Tuning a minibinder against a RelE/StbE family toxin

The target is a type II toxin-antitoxin system mRNA interferase toxin of the RelE/StbE family, from Bacteria candidate phyla.

Target sequence: MHVLFSKTFTKTYKRLDQKIKKAFEIKLLIFIENEFDETLRNHSLQGKYDGVRSITITGDFRAHYVILLEESRTFVAIGTHSELYEK

Starting binder sequence: EEEIYLALVRFLVTLAKSSSNPNILSLIKSQFKLLKKIFAGDEGSEAYRAVRRAERRLEEKEEEEEED

Co-folded model of the target and the binder:
Amino acid sequence: MHVLFSKTFTKTYKRLDQKIKKAFEIKLLIFIENEFDETLRNHSLQGKYDGVRSITITGDFRAHYVILLEESRTFVAIGTHSELYEK
Amino acid sequence: EEEIYLALVRFLVTLAKSSSNPNILSLIKSQFKLLKKIFAGDEGSEAYRAVRRAERRLEEKEEEEEED
Repeated sequence: MHVLFSKTFTKTYKRLDQKIKKAFEIKLLIFIENEFDETLRNHSLQGKYDGVRSITITGDFRAHYVILLEESRTFVAIGTHSELYEK
Repeated sequence: EEEIYLALVRFLVTLAKSSSNPNILSLIKSQFKLLKKIFAGDEGSEAYRAVRRAERRLEEKEEEEEED
């Protein structure tokens, strides 16, 4: 399984607090070993986010990813609930 | 395609700059190794050269930390 990151994900990641970056590191290591580990609360989204999956980083921070190829996962967004699900 | 792998290298460099976790650094090194294997037949590619530059930067960072 390959993990990929969009340009947008990287730009957002750079400006996160160090506390959030460290939390993402922990969740990334878990994700690579077991994509559906209970601590990730991995679930598919619906509606206009159809085809996007969400994992929990810490608190209300989530990371979104998509499966474009069977062997790859592409992270496309990271942020709080309000930042990710704005209306 | 090559642009997707360039985006990966860019994130790995970003991660290496912010992390001191040995397991993360090990993951980054394993990804560099995989990317060099993928582009082994195209060592003139932008992706291959980006991996080699990123690898050297990580090695320099580790050496500086050891010398202190």

Every structure and binding effect described here is computed rather than measured.

Problem: What is the verdict on the binder swaps L8A, S18T and I24V?

Solution: Predicted neutral, so the starting design remains the parent, the best design so far. In the binder's first helix, A8 keeps target L4 but loses target F5, while T18 gives up a backbone hydrogen bond to target Q18. In the second helix, V24 still meets target E25 and L29. New contacts from binder I4 and Y5 may offset the losses.

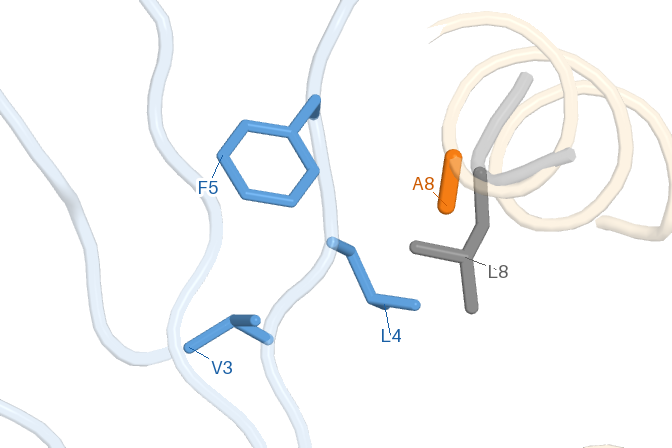
L8A beside target V3, L4 and F5, with the old side chain gray, the new one orange and target residues blue. Each close-up shows one of several predicted models, with close polar atoms joined by dashes; some don't hold up in repeat predictions, and the text doesn't count them.

Problem: Do L8H, S18L and N23D affect how the binder holds the target?

Solution: They seem to: predicted binding weakens. Binder H8 keeps target L4 and F5 and hydrogen bonds to that strand's backbone, while binder D23 still meets target L29. Binder L18 trades the bond to target Q18 for contact with target K21. Partly burying a polar histidine may cost more than its hydrogen bonds repay, though no swap is isolated.

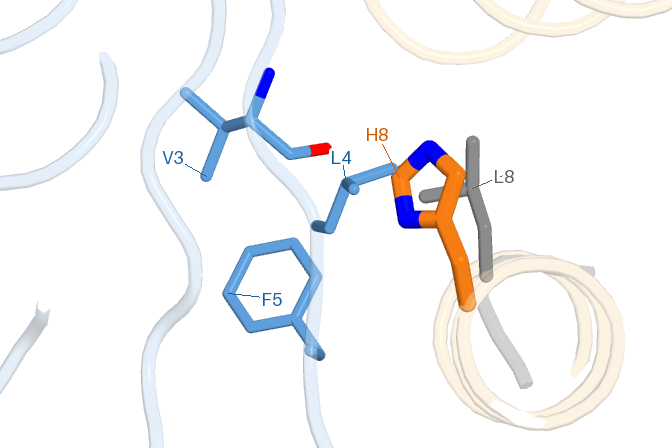
L8H beside target V3, L4 and F5.

Problem: What happens to binding in the A7P, S18N variant?

Solution: It is predicted to drop sharply. In the parent, A7 only grazes target F5, K7 and T10, and S18 bonds to target Q18. The variant cannot be placed reliably on the target. Proline lacks the backbone hydrogen a helix needs, so it plausibly disturbs the binder's first helix.

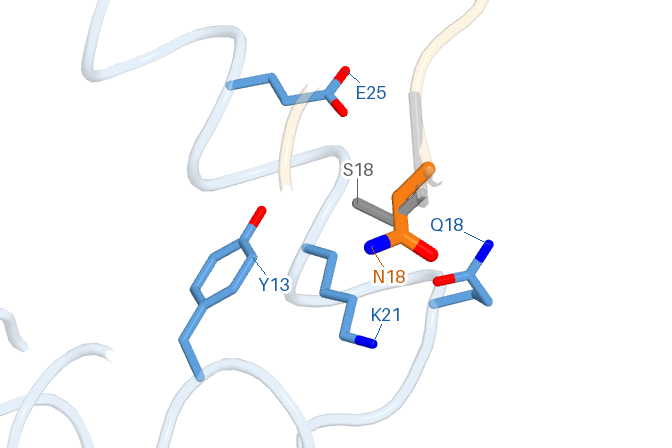
S18N with target Y13, Q18, K21 and E25.

Problem: Do S19T and I24F improve or worsen binding?

Solution: They worsen it greatly in the prediction. The parent's loop residue S19 hydrogen bonds to target E25, and its I24 rests against target E25 and L29. No trustworthy complex emerges after the swaps, perhaps because an added methyl group and an aromatic ring crowd the same stretch of target helix.

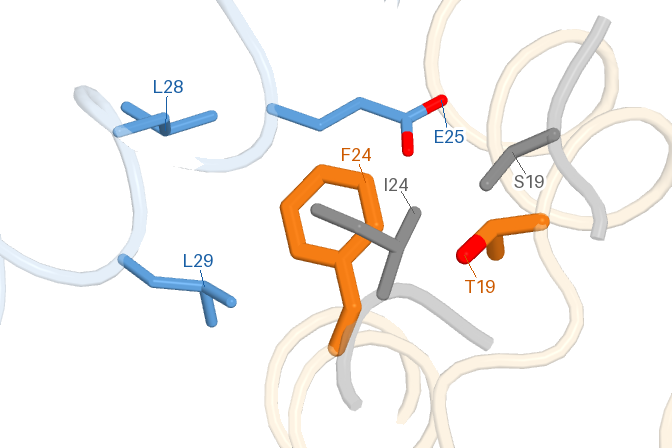
I24F and S19T near target E25, L28 and L29.

Problem: What is the verdict on T14E, S19R and N23W?

Solution: Predicted to be strongly detrimental. In the parent, T14 lies against target Y13 and K14, S19 bonds to target E25, and N23 touches target L29. Glutamate near lysine and arginine near glutamate look attractive on paper, yet the variant finds no convincing placement. The larger side chains may simply not fit.

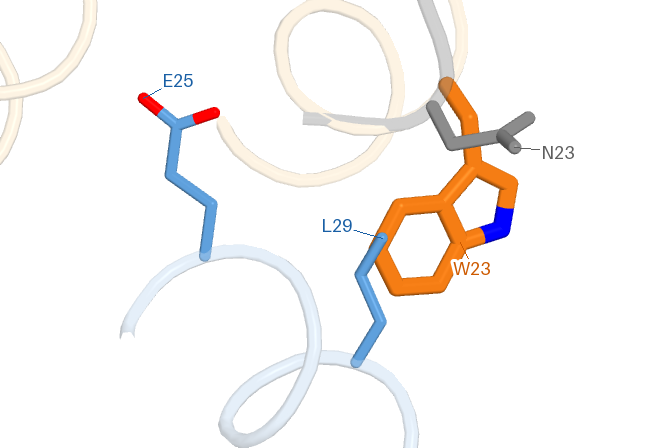
N23W near target E25 and L29, with the variant laid onto the parent's pose.

Problem: Do T14V, N23D and L34K affect binding?

Solution: They seem to: predicted binding improves, and this variant becomes the parent. Binder V14 keeps target Y13 and K14 and adds target T10. Valine replaces threonine's hydroxyl with a methyl, which may better suit the tyrosine ring and lysine's carbon chain. Binder D23 retains target L29, while K34, in the second helix, loses leucine's faint touch on target H2. The swaps share the credit.

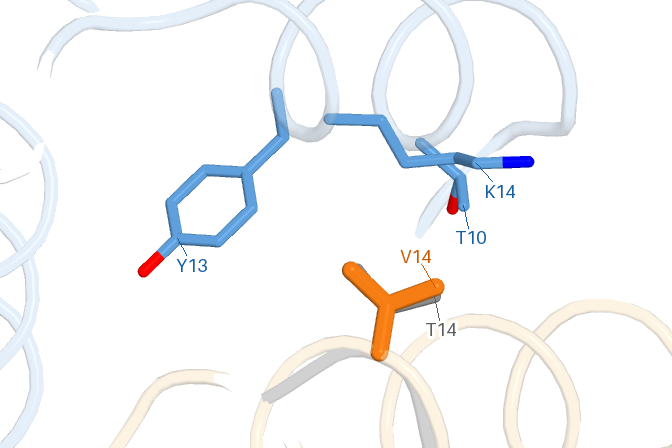
T14V against target T10, Y13 and K14.

Problem: What happens to binding with N21R, I24V and L58N?

Solution: It is expected to go down. Binder loop residue R21 skims target I26 as well as E25 and L29, binder V24 keeps isoleucine's partners, and position 58 in the third helix stays off the interface. Binder L15 loses target Y13, hinting at a shift in fit, but the contacts offer no firm explanation.

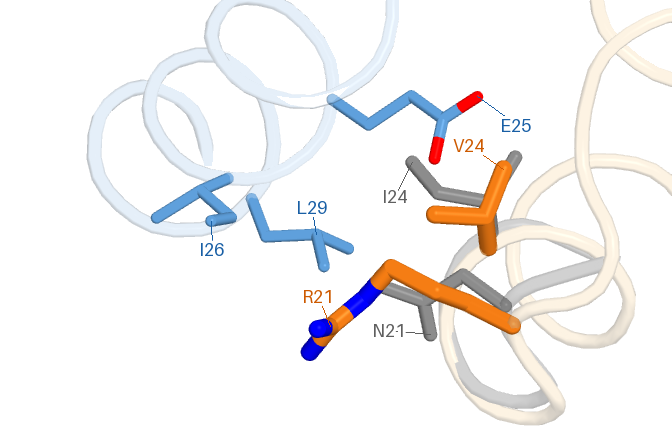
I24V and N21R near target E25, I26 and L29.

Problem: Do R10D, A16I and E63A improve or worsen binding?

Solution: Neither; the prediction looks neutral, and the parent stays. Binder position 10 only brushes target T10 with either charge, and positions 16 and 63 have no lasting contact before or after. These side chains probably sit too far out to matter much.

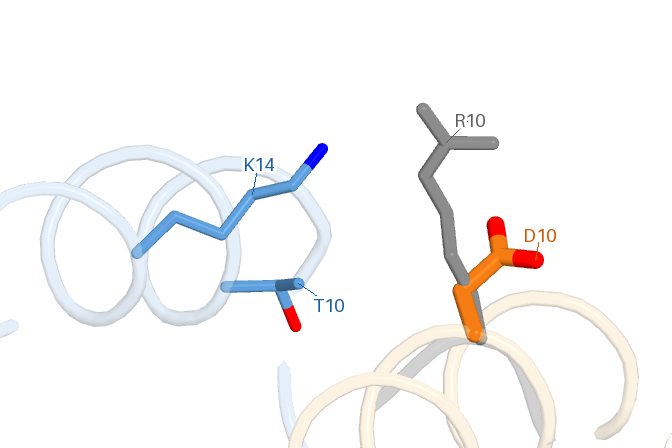
R10D near target T10 and K14.

Problem: What is the verdict on V14I and N21E?

Solution: Strongly detrimental, as modelled. Binder I14 keeps target Y13 and K14 but loses target T10, and binder L15 slips off target Y13. Binder E21 loses a light touch on target L29 and stays near target E25. Extra bulk at 14 and repulsion between the glutamates are both plausible causes.

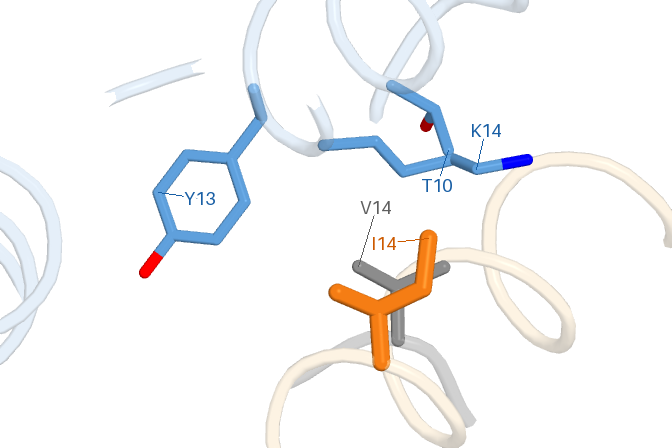
V14I against target T10, Y13 and K14.

Problem: Do F11Y, N21A and D23V affect binding?

Solution: They seem to: computed binding weakens drastically, leaving no dependable complex. The parent's F11, in the first helix, nestles among target F5, F9, T10, Y13 and F24. Tyrosine would push a hydroxyl into this largely aromatic pocket, possibly without room or a bonding partner. The swaps at 21 and 23, near target L29, could also contribute.

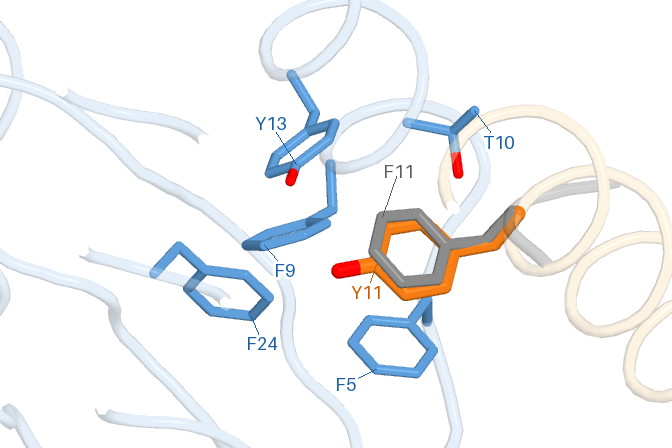
F11Y among target F5, F9, Y13 and F24, with the variant laid onto the parent's pose.

Problem: What happens to binding in the E1S, L35T, D68Q variant?

Solution: It is predicted to go up, and all three swaps carry forward. In the binder's second helix, L35 has no stable partner, whereas T35 hydrogen bonds to target H2. Binder Y5 also gains target H2 and L4, and binder L8 gains target H2. The binder's end residues stay off the target, so the new hydroxyl is a tempting explanation, though it is not tested alone.

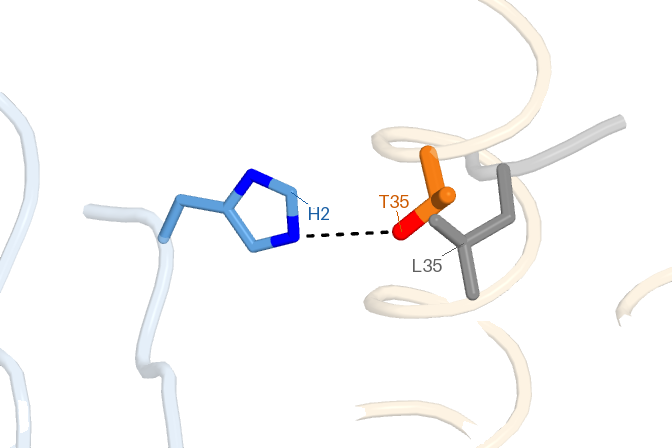
L35T beside target H2.

Problem: Do A7Y, I24K and I38Y improve or worsen binding?

Solution: They are predicted to worsen it severely, and the binder's placement becomes uncertain. Lysine puts a charge where binder I24 meets target L29, which nearby target E25 may not compensate for. The tyrosines add bulk where binder A7 grazes target F5, K7 and T10 and binder I38 grazes target H2. Any of these could spoil the fit.

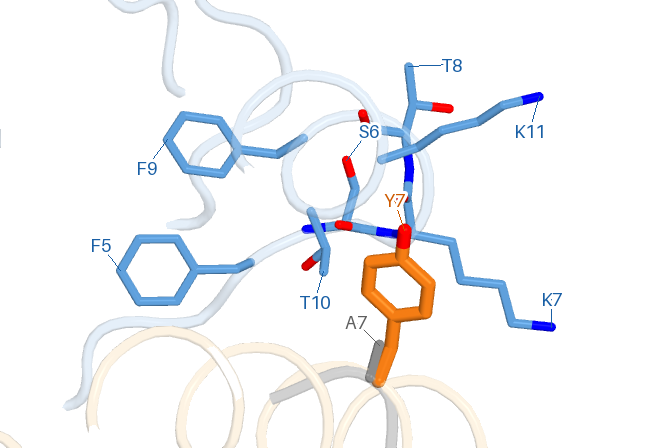
A7Y near target F5 through K11, with the variant laid onto the parent's pose.

Problem: What is the verdict on I4V, A7I and N21S?

Solution: Predicted detrimental. Early in the first helix, binder V4 keeps target L4, while I7 presses against target S6 and K7. Binder S21 no longer brushes target L29. Farther away, binder L15 loses target Y13, and the hydrogen bonds from binder Q31 and K34 to the target's N-terminus rearrange. The branched side chain at 7 may be nudging the whole binder.

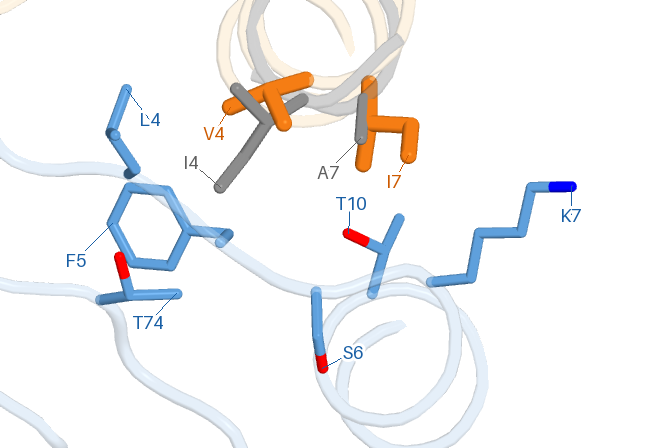
A7I and I4V near target L4, S6, K7 and T74.

Problem: Do A7V and F11M affect binding?

Solution: They seem to: predicted binding weakens greatly. Binder M11 leaves the aromatic pocket for target E25 and L29, and binder V7 also lands on target E25, so the binder sits quite differently. Together with the F11Y variant, this suggests that phenylalanine anchors the pose, although neither variant changes it alone.

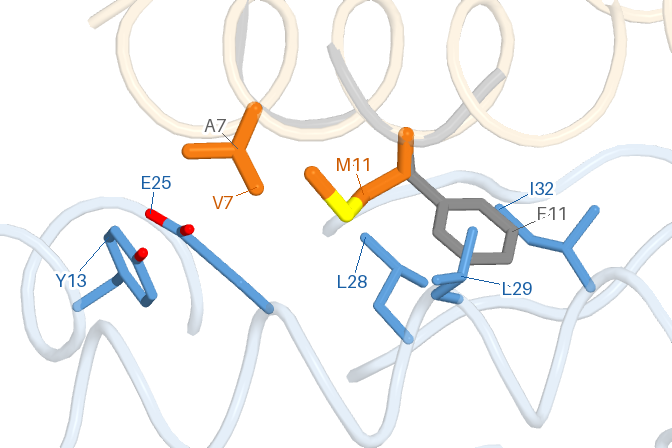
F11M and A7V near target Y13, E25 and L29, with the parent binder laid onto the new pose.

Problem: What happens to binding with A7D and L8A?

Solution: It is expected to go up, making this the new parent. Binder D7 turns a glancing touch on target K7 into real contact, where opposite charges may help. Binder A8 keeps target L4 but loses target H2 and F5. Binder Q31 moves its hydrogen bond from target H2 to the target M1 backbone, which binder K34 releases, and settles against target H2 and V3. The smaller alanine may make room for this, though L8A also appears in an earlier neutral variant.

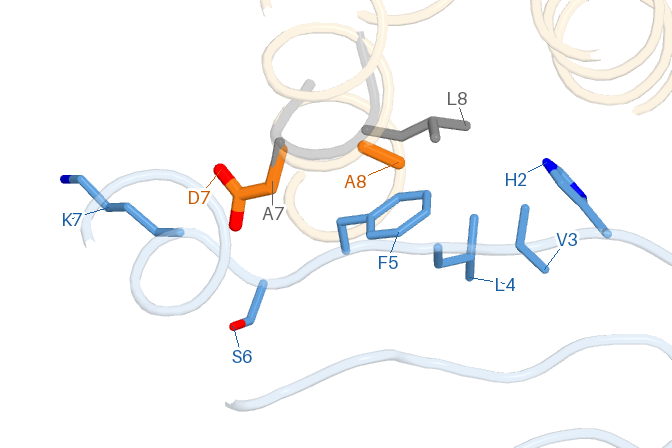
L8A and A7D along target H2 through K7.

Problem: Do D7F, L15V and K34I improve or worsen binding?

Solution: They worsen it in the prediction, so the parent stays. Binder F7 still touches target K7 but has no complementary charge, and binder I34 keeps target H2 while losing the parent's contact with target M1. Binder V15 holds target E25 and adds target Y13, apparently too little to compensate.

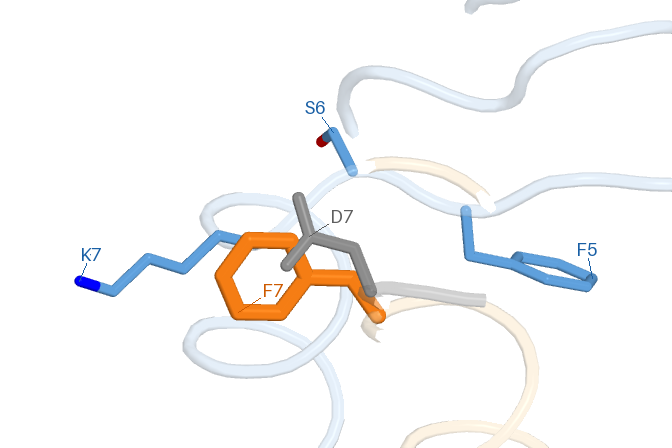
D7F beside target F5, S6 and K7.

The best design overall is the A7D, L8A variant, which also inherits T14V, N23D, L34K, E1S, L35T and D68Q. It is predicted to bind far better than the starting design.

Final binder sequence: SEEIYLDAVRFLVVLAKSSSNPDILSLIKSQFKKTKKIFAGDEGSEAYRAVRRAERRLEEKEEEEEEQ

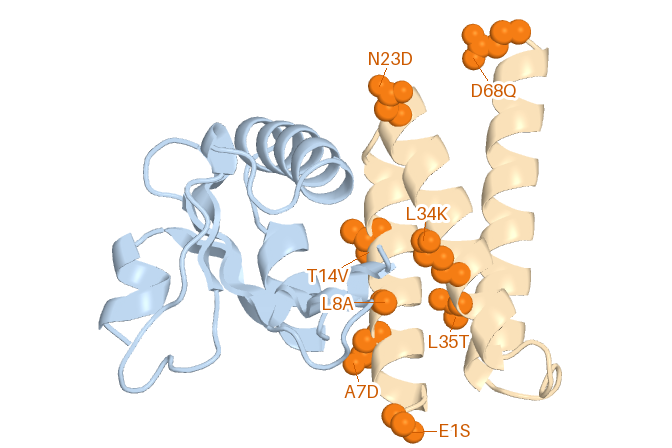
The whole final complex, with the target pale blue, the binder pale orange and side chains that differ from the start as orange spheres.

So what does this target want? The predictions favor phenylalanine at binder position 11, seated among target F5, F9, T10, Y13 and F24, with a compact valine at 14 against target Y13 and K14. Along the target helix bearing E25, L28, L29 and I32, they favor aliphatic binder residues at 15, 24 and 27, plus a small hydrogen bond donor at 19. Aspartate is accepted at 23.

Around the target's N-terminal strand, the favored pattern is more polar. Binder I4, Y5 and a small A8 cover target L4, binder Q31 hydrogen bonds to the target backbone, binder K34 lies against target M1 and H2, and binder T35 bonds to target H2. An acidic residue at binder position 7 faces target K7.

Because the swaps come in groups, the warnings are inferences. The predictions argue against replacing binder F11, putting proline or larger hydrophobic residues at 7, enlarging 14 or 19, and placing a ring or a positive charge at 24. Every variant that replaces binder N21 also fares worse, so they favor leaving that loop asparagine in place.